# Substitutions at the interface of a nitroreductase minibinder

The starting design was a 78-residue minibinder that laid a strand and two helices against a nitroreductase from Chryseobacterium.

Target sequence: MELIKNLKWRYAVKKYSDEQVSEDKVDQIVEAINLTASSCGIQPYRMFVITNPEVRQRLGEGSFNAQIHASSHLLVFAGFNEITSDYISDYVLMMEQQRNLENGALNVLKDTLIDYFSPQTTEQNTIWSDKQAYIGLGTALIAAAELKVDATPMEGLIRNCLMKF

Starting design: SRRLSGPFRPIIIIDDDLDDEDQEAALAELMEAFADWYADNEDDEEDREALIDLMEGLEELLDNGGGPSSDWLRRRLR

Computed backbone of the complex, before any changes:
Amino acid sequence: MELIKNLKWRYAVKKYSDEQVSEDKVDQIVEAINLTASSCGIQPYRMFVITNPEVRQRLGEGSFNAQIHASSHLLVFAGFNEITSDYISDYVLMMEQQRNLENGALNVLKDTLIDYFSPQTTEQNTIWSDKQAYIGLGTALIAAAELKVDATPMEGLIRNCLMKF
Amino acid sequence: SRRLSGPFRPIIIIDDDLDDEDQEAALAELMEAFADWYADNEDDEEDREALIDLMEGLEELLDNGGGPSSDWLRRRLR
């Protein structure tokens, strides 16, 4: 299985290289993350792809990970604090449009999702959203391994995930 | 808490051209994520101070981009 070979490579790689990662490889990793499965498909997070060196420098100072300064690209996964009925409605509308359905065709799904999330606290929404962001991070690590990109997952005192190349 | 806008593509790119209006908005979204993390860390003053330092540093980058950004941090955290 090619995936296992790629993961063995990732496991064995030493993290001493300063080699820059091509933009084509970064674009493929980003696309893999964009296609990542999430529970219910709603992807309740944002991923920031940061190439700006001044922004990366500031993030390195705040994260106690000095290796961020040496990276060529930094990905920040930020889970939502709140999964709103508006967000769910927008998601369901997008699904109706992609499937060429009439507006309202997926109202049962919409109502089910709203009923699931509406009683949850901000803390419950945050925990759930962060779990989904970690699925995205996991996909990024697999894609990087396939492309022979040395990628390091990180978590600071801040609860969200960071990844560098 | 904030309502996130836009389509169901979770990706925001922050590149070298912070003068661009879309890039200023992207950096502001990153700062909003840090502000949310700040609110989530009520019990850890050291982490809150680090988040303030990060947001202040990013706010300086918005000022260099020529947009109105002075006092964003104070307004957002109030």

All structures and effects on binding described here were computed, not measured, with each outcome reflecting how a predicted interface was judged.

Binder Pro10, Ile12 and Ile14 formed backbone hydrogen bonds along the target from Met47 to Asn52, pairing strand with strand. From the binder's first helix, Glu29 and Leu30 covered target Phe48, while Trp37 and Asp40 reached target Arg159. The second helix lay against target Val55, Leu59 and Leu157. Each step was compared with the reference, the best design up to that point.

## Step 1: P10K, E29R, A33L and D47S

For binding to the target, combining P10K, E29R, A33L and D47S was predicted to be very harmful. Binder Pro10 had rested against target Gln43 and Tyr45, Glu29 against Phe48, and Asp47 against Leu157, while Ala33 grazed Phe48 and Ala78. The variant could not be placed reliably, and no individual substitution could be blamed.

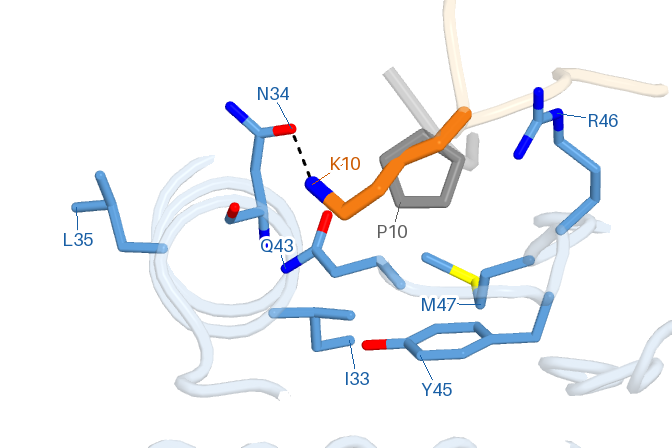
P10K near target Gln43, Tyr45 and Met47, with the old side chain gray, the new one orange and target residues blue. The close-ups each come from a single predicted structure, whose polar contacts are dashed; the description keeps to bonds found in a majority of the models.

## Step 2: L18A, E29R, L51M and L58K

Predicted binding after L18A, E29R, L51M and L58K deteriorated sharply. Binder Leu18 had met target Asn52, Glu29 had covered Phe48, and Leu58 had skimmed Val55 and Arg58; Leu51 lacked a consistent partner. Without a dependable model of the new complex, the cause remained open.

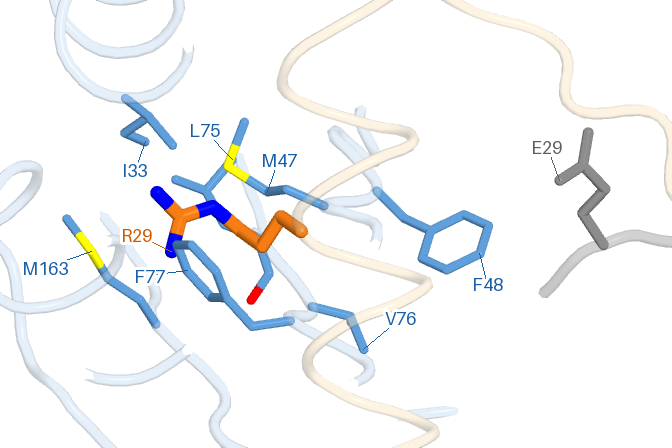
E29R near target Phe48, with the variant laid onto the reference pose.

## Step 3: P10D, I12L, D47M and G57R

The P10D, I12L, D47M and G57R variant's predicted affinity was roughly maintained, and the reference stood. Binder Asp10 lost proline's packing and backbone bond, whereas Leu12 preserved the strand pairing and Met47 stayed against target Leu157. Binder Arg57 engaged target Arg58 and formed a salt bridge with Glu61, so gains may have offset losses.

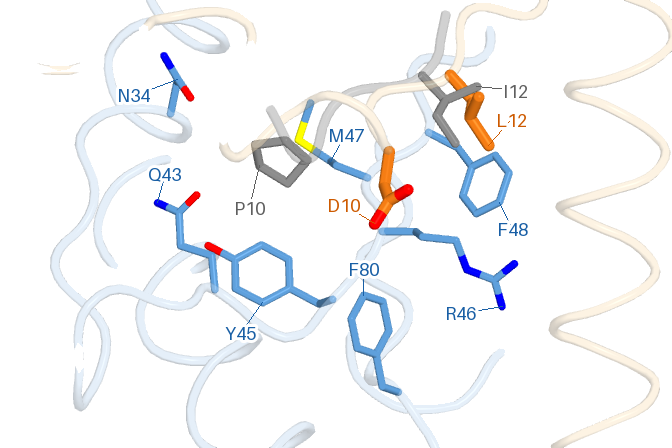
I12L and P10D beside target Tyr45, Arg46, Met47 and Phe48.

## Step 4: P10L

For target binding, P10L alone was computed to be severely detrimental. Binder Pro10 had contacted target Gln43, Tyr45 and Met47, but the leucine variant found no convincing placement. Proline's ring may have helped shape the loop entering the strand, at least in this sequence.

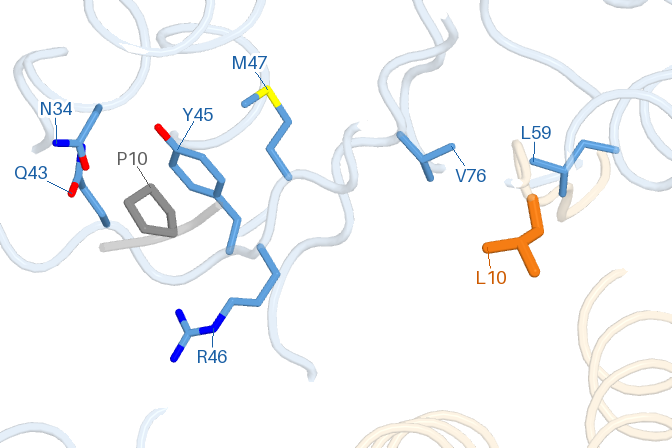
P10L near target Gln43, Tyr45 and Met47, with the variant superimposed on the reference pose.

## Step 5: W37Y

Modelled binding after W37Y deteriorated. Binder Tyr37 retained tryptophan's contacts with target Ile158 and Arg159 but no longer reached Ala78, and binder Asp40 lost its salt bridge to Arg159. The smaller ring probably filled the site less well, despite new hydrogen bonds from neighbouring residues to target Asn81.

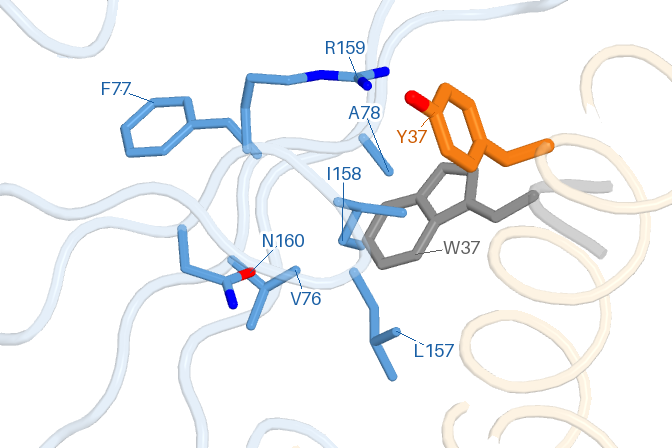
W37Y among target Ala78, Ile158 and Arg159.

## Step 6: L30F

The L30F variant's expected affinity decreased. Leu30, in the binder's first helix, had leaned on target Phe48. The variant's placement was uncertain, so crowding by the larger, more rigid ring was only a possible explanation.

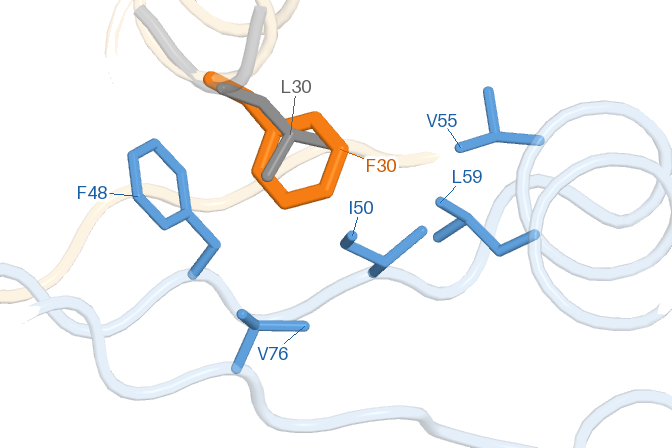
L30F near target Phe48, Ile50 and Leu59.

## Step 7: P10K

For binding to the target, P10K alone was predicted to be harmful. Binder Lys10 kept the backbone bond to target Met47 but exchanged Gln43 and Tyr45 for Arg46. Binder Phe8, Ile14 and Trp37 also lost contacts, suggesting a disturbance that spread beyond the loop.

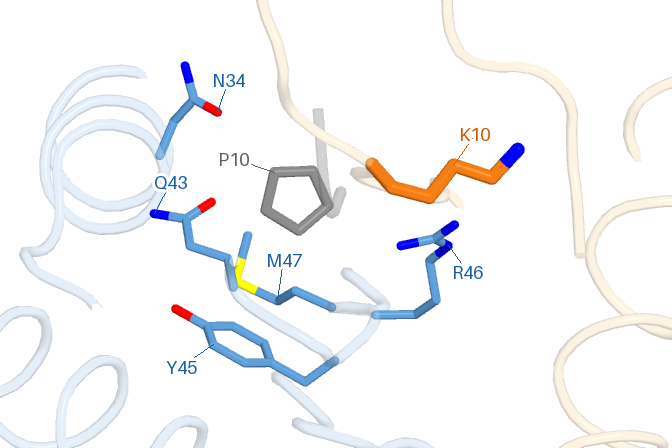
P10K beside target Tyr45, Arg46 and Met47.

## Step 8: F8D, P10K, E29R and F34H

Computed binding after F8D, P10K, E29R and F34H fell steeply, leaving no trustworthy arrangement. Binder Phe8 had nestled against target Tyr87, Asp90, Tyr91 and Met94, and Phe34 against Leu59. Polar replacements might suit those surfaces poorly, but P10K was already unfavorable alone, and E29R altered the cover over target Phe48.

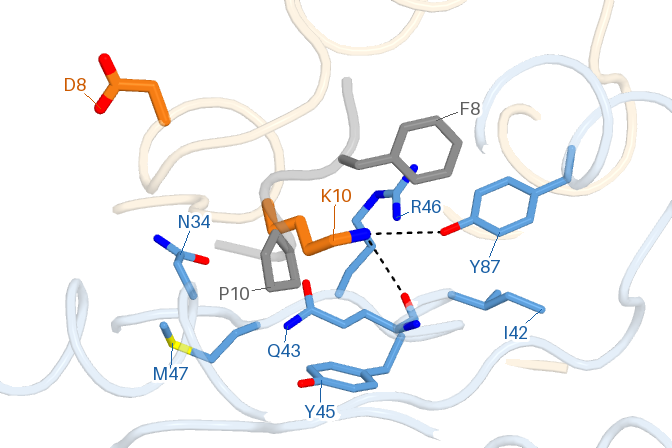
P10K and F8D near target Gln43, Tyr45 and Tyr87.

## Step 9: R9L

The R9L variant's predicted affinity decreased. In the binder's loop, Arg9 had only brushed target Asn34, whereas Leu9 lay against Ile33, Asn34, Tyr45 and Met47. However, binder Ile14 lost a hydrogen bond to target Thr51, and Asp47 left target Leu157. These losses may have outweighed the added local packing.

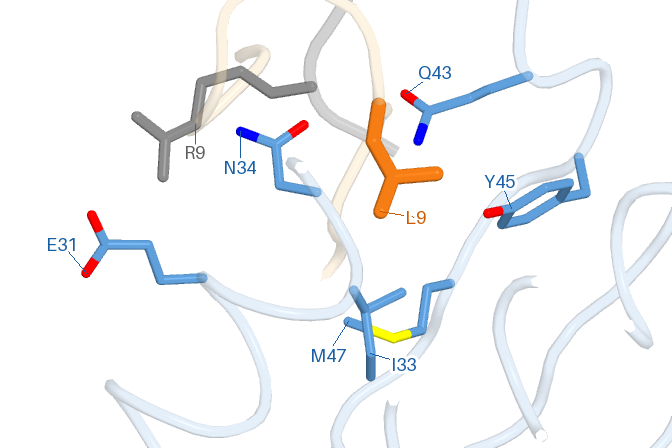
R9L among target Ile33, Asn34, Tyr45 and Met47.

## Step 10: L51Q

For target binding, L51Q was modelled as highly damaging. Binder Leu51 had made no persistent contact with the target, and the variant could not be positioned with confidence, so contacts did not explain the result. A polar glutamine may have weakened the second helix's packing within the binder.

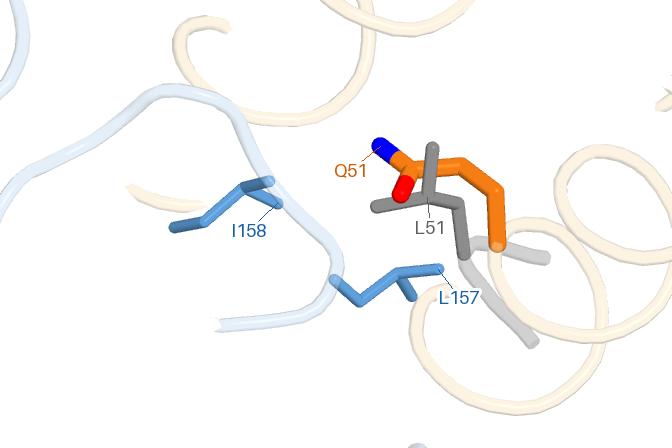
L51Q near target Leu157 and Ile158.

## Step 11: L30V, A33I, L54D and L61I

Predicted binding after L30V, A33I, L54D and L61I deteriorated greatly, and no reliable complex emerged. Binder Leu30 and Ala33 had faced target Phe48, Leu54 had met Leu59 and Gly62, and Leu61 had met Glu54 and Val55. A charge beside target Leu59, or β-branched residues within the helices, could have contributed.

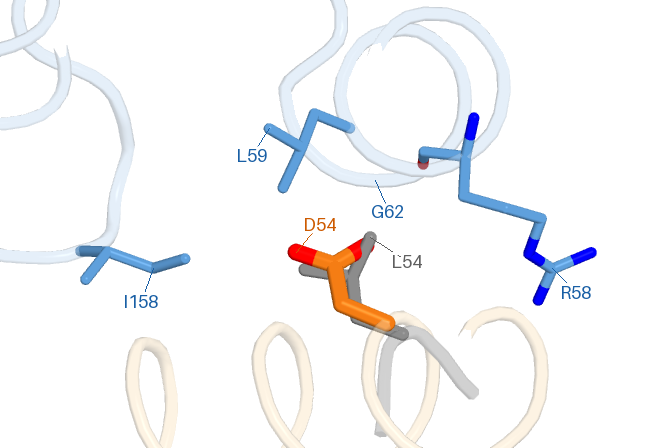
L54D near target Arg58, Leu59 and Gly62, with the variant overlaid on the reference pose.

## Step 12: P10L, I13R, D15G and F34V

The P10L, I13R, D15G and F34V variant's computed affinity increased, and it became the reference. Binder Ile13 had scarcely reached target Val49, whereas Arg13 formed a salt bridge with Asp27. Binder Leu10 settled against target Ile33, Tyr45 and Arg46, Gly15 kept the backbone bond to Asn52, and Val34 gave up the contact with Leu59. The new charge pair was a plausible contributor, although it was never isolated. P10L had been strongly unfavorable alone, so its effect apparently depended on context.

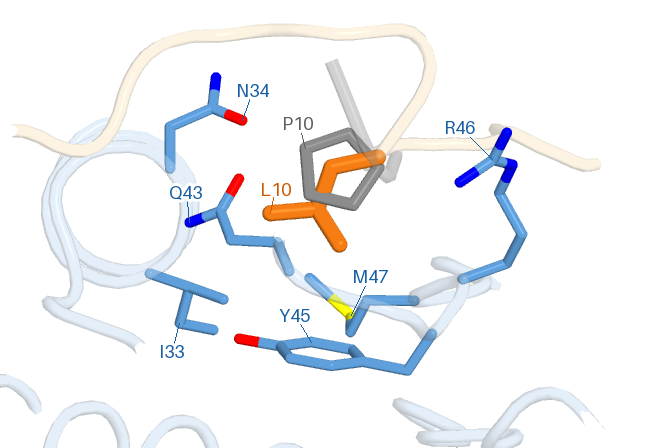
P10L beside target Ile33, Tyr45 and Arg46.

## Step 13: R3Q, L4F, F8L and L10E

For binding to the target, combining R3Q, L4F, F8L and L10E was predicted to be inconsequential, and none was retained. Binder positions 3 and 4 remained unengaged, Leu8 abandoned target Tyr87, Tyr91 and Met94, and Glu10 merely grazed Met47. Binder Pro7 gained a contact with target Met94, perhaps compensating in an adaptable loop.

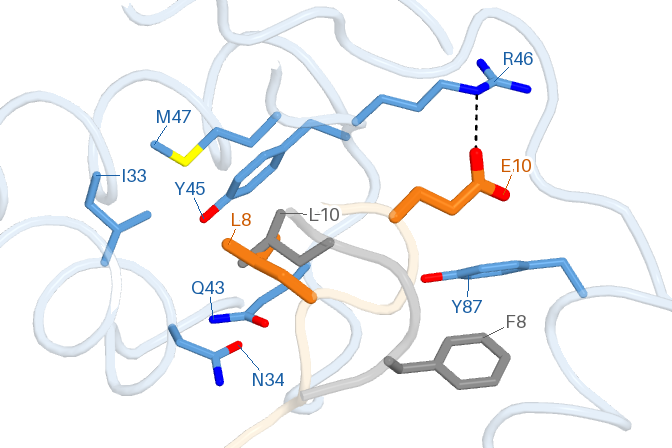
F8L and L10E near target Asn34, Met47 and Tyr87.

## Step 14: F8M

Modelled binding after F8M remained comparable, leaving the reference unchanged. Binder Met8 touched target Tyr87, Tyr91 and Met94 as phenylalanine had, suggesting that this patch did not require an aromatic partner.

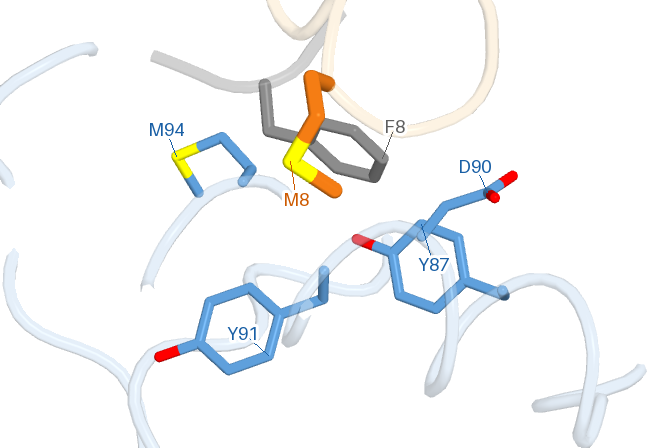
F8M beside target Tyr87, Asp90, Tyr91 and Met94.

## Step 15: E29A

The E29A variant's expected affinity decreased. Binder Ala29 still met target Phe48, so the contacts offered no clear explanation. Glutamate's length may have mattered, or its attraction to target Arg46, with which it had formed a salt bridge in some earlier variants.

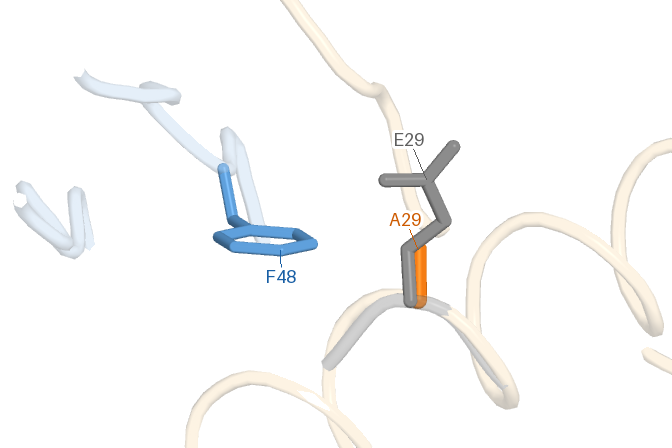
E29A beside target Phe48.

## Step 16: I12Y

For binding to the target, I12Y was predicted to be beneficial, and it was carried forward. Like isoleucine, binder Tyr12 lay against target Arg46 and Phe48 and bonded to the backbone of Met47 and Val49, but it added a hydrogen bond to Arg46. A ring tipped with a hydroxyl probably suited this partly aromatic, partly charged surface.

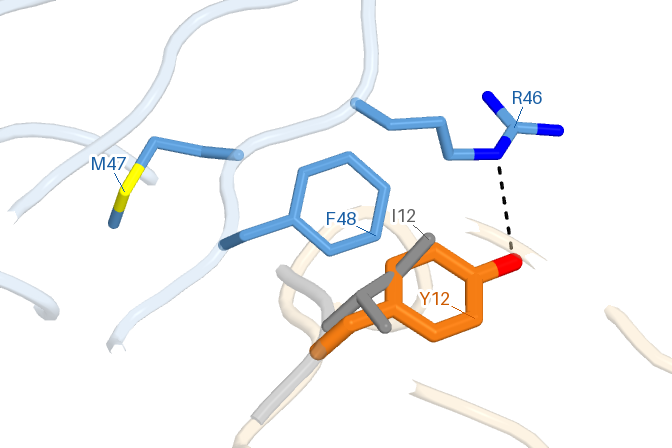
I12Y beside target Arg46, Met47 and Phe48.

## The final design and the target's preferences

The best design carried P10L, I12Y, I13R, D15G and F34V, and was predicted to bind far better than the start, through a confidently modelled interface.

Final design: SRRLSGPFRLIYRIGDDLDDEDQEAALAELMEAVADWYADNEDDEEDREALIDLMEGLEELLDNGGGPSSDWLRRRLR

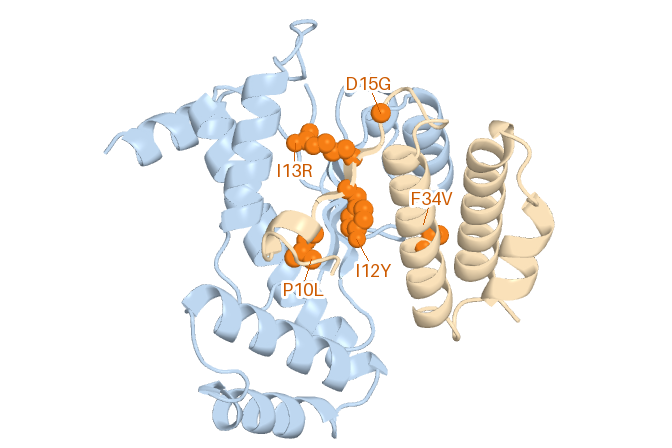
The final complex, with the target pale blue, the binder pale orange and side chains that differ from the start as orange spheres.

The predictions favored a binder strand paired with the target backbone from Met47 to Asn52. Along it, Ile11 and Ile14 supplied hydrophobic contact, Tyr12 engaged target Arg46 and Phe48, and Arg13 complemented target Asp27. Among the retained substitutions, only I12Y showed a predicted benefit on its own.

In the binder's helices, the predictions preferred glutamate to alanine at position 29 and leucine to phenylalanine at 30, both over target Phe48. They also favored the large ring of Trp37 and the nonpolar Leu51; in the final model, the former met target Val76 and Ala78 and the latter Leu157. Binder Leu54, Leu58 and Leu61 lined the target helix spanning Glu54 to Leu59, while the acidic Asp40 and Glu60 paired with target Arg159 and Arg58, respectively.

The binder's loop tolerated changes at position 8, whereas position 10 depended on its setting. The predictions argued against leucine at 9, lysine or leucine as a lone replacement for Pro10, and substitutions that trimmed Glu29 or Trp37, enlarged Leu30 or made Leu51 polar.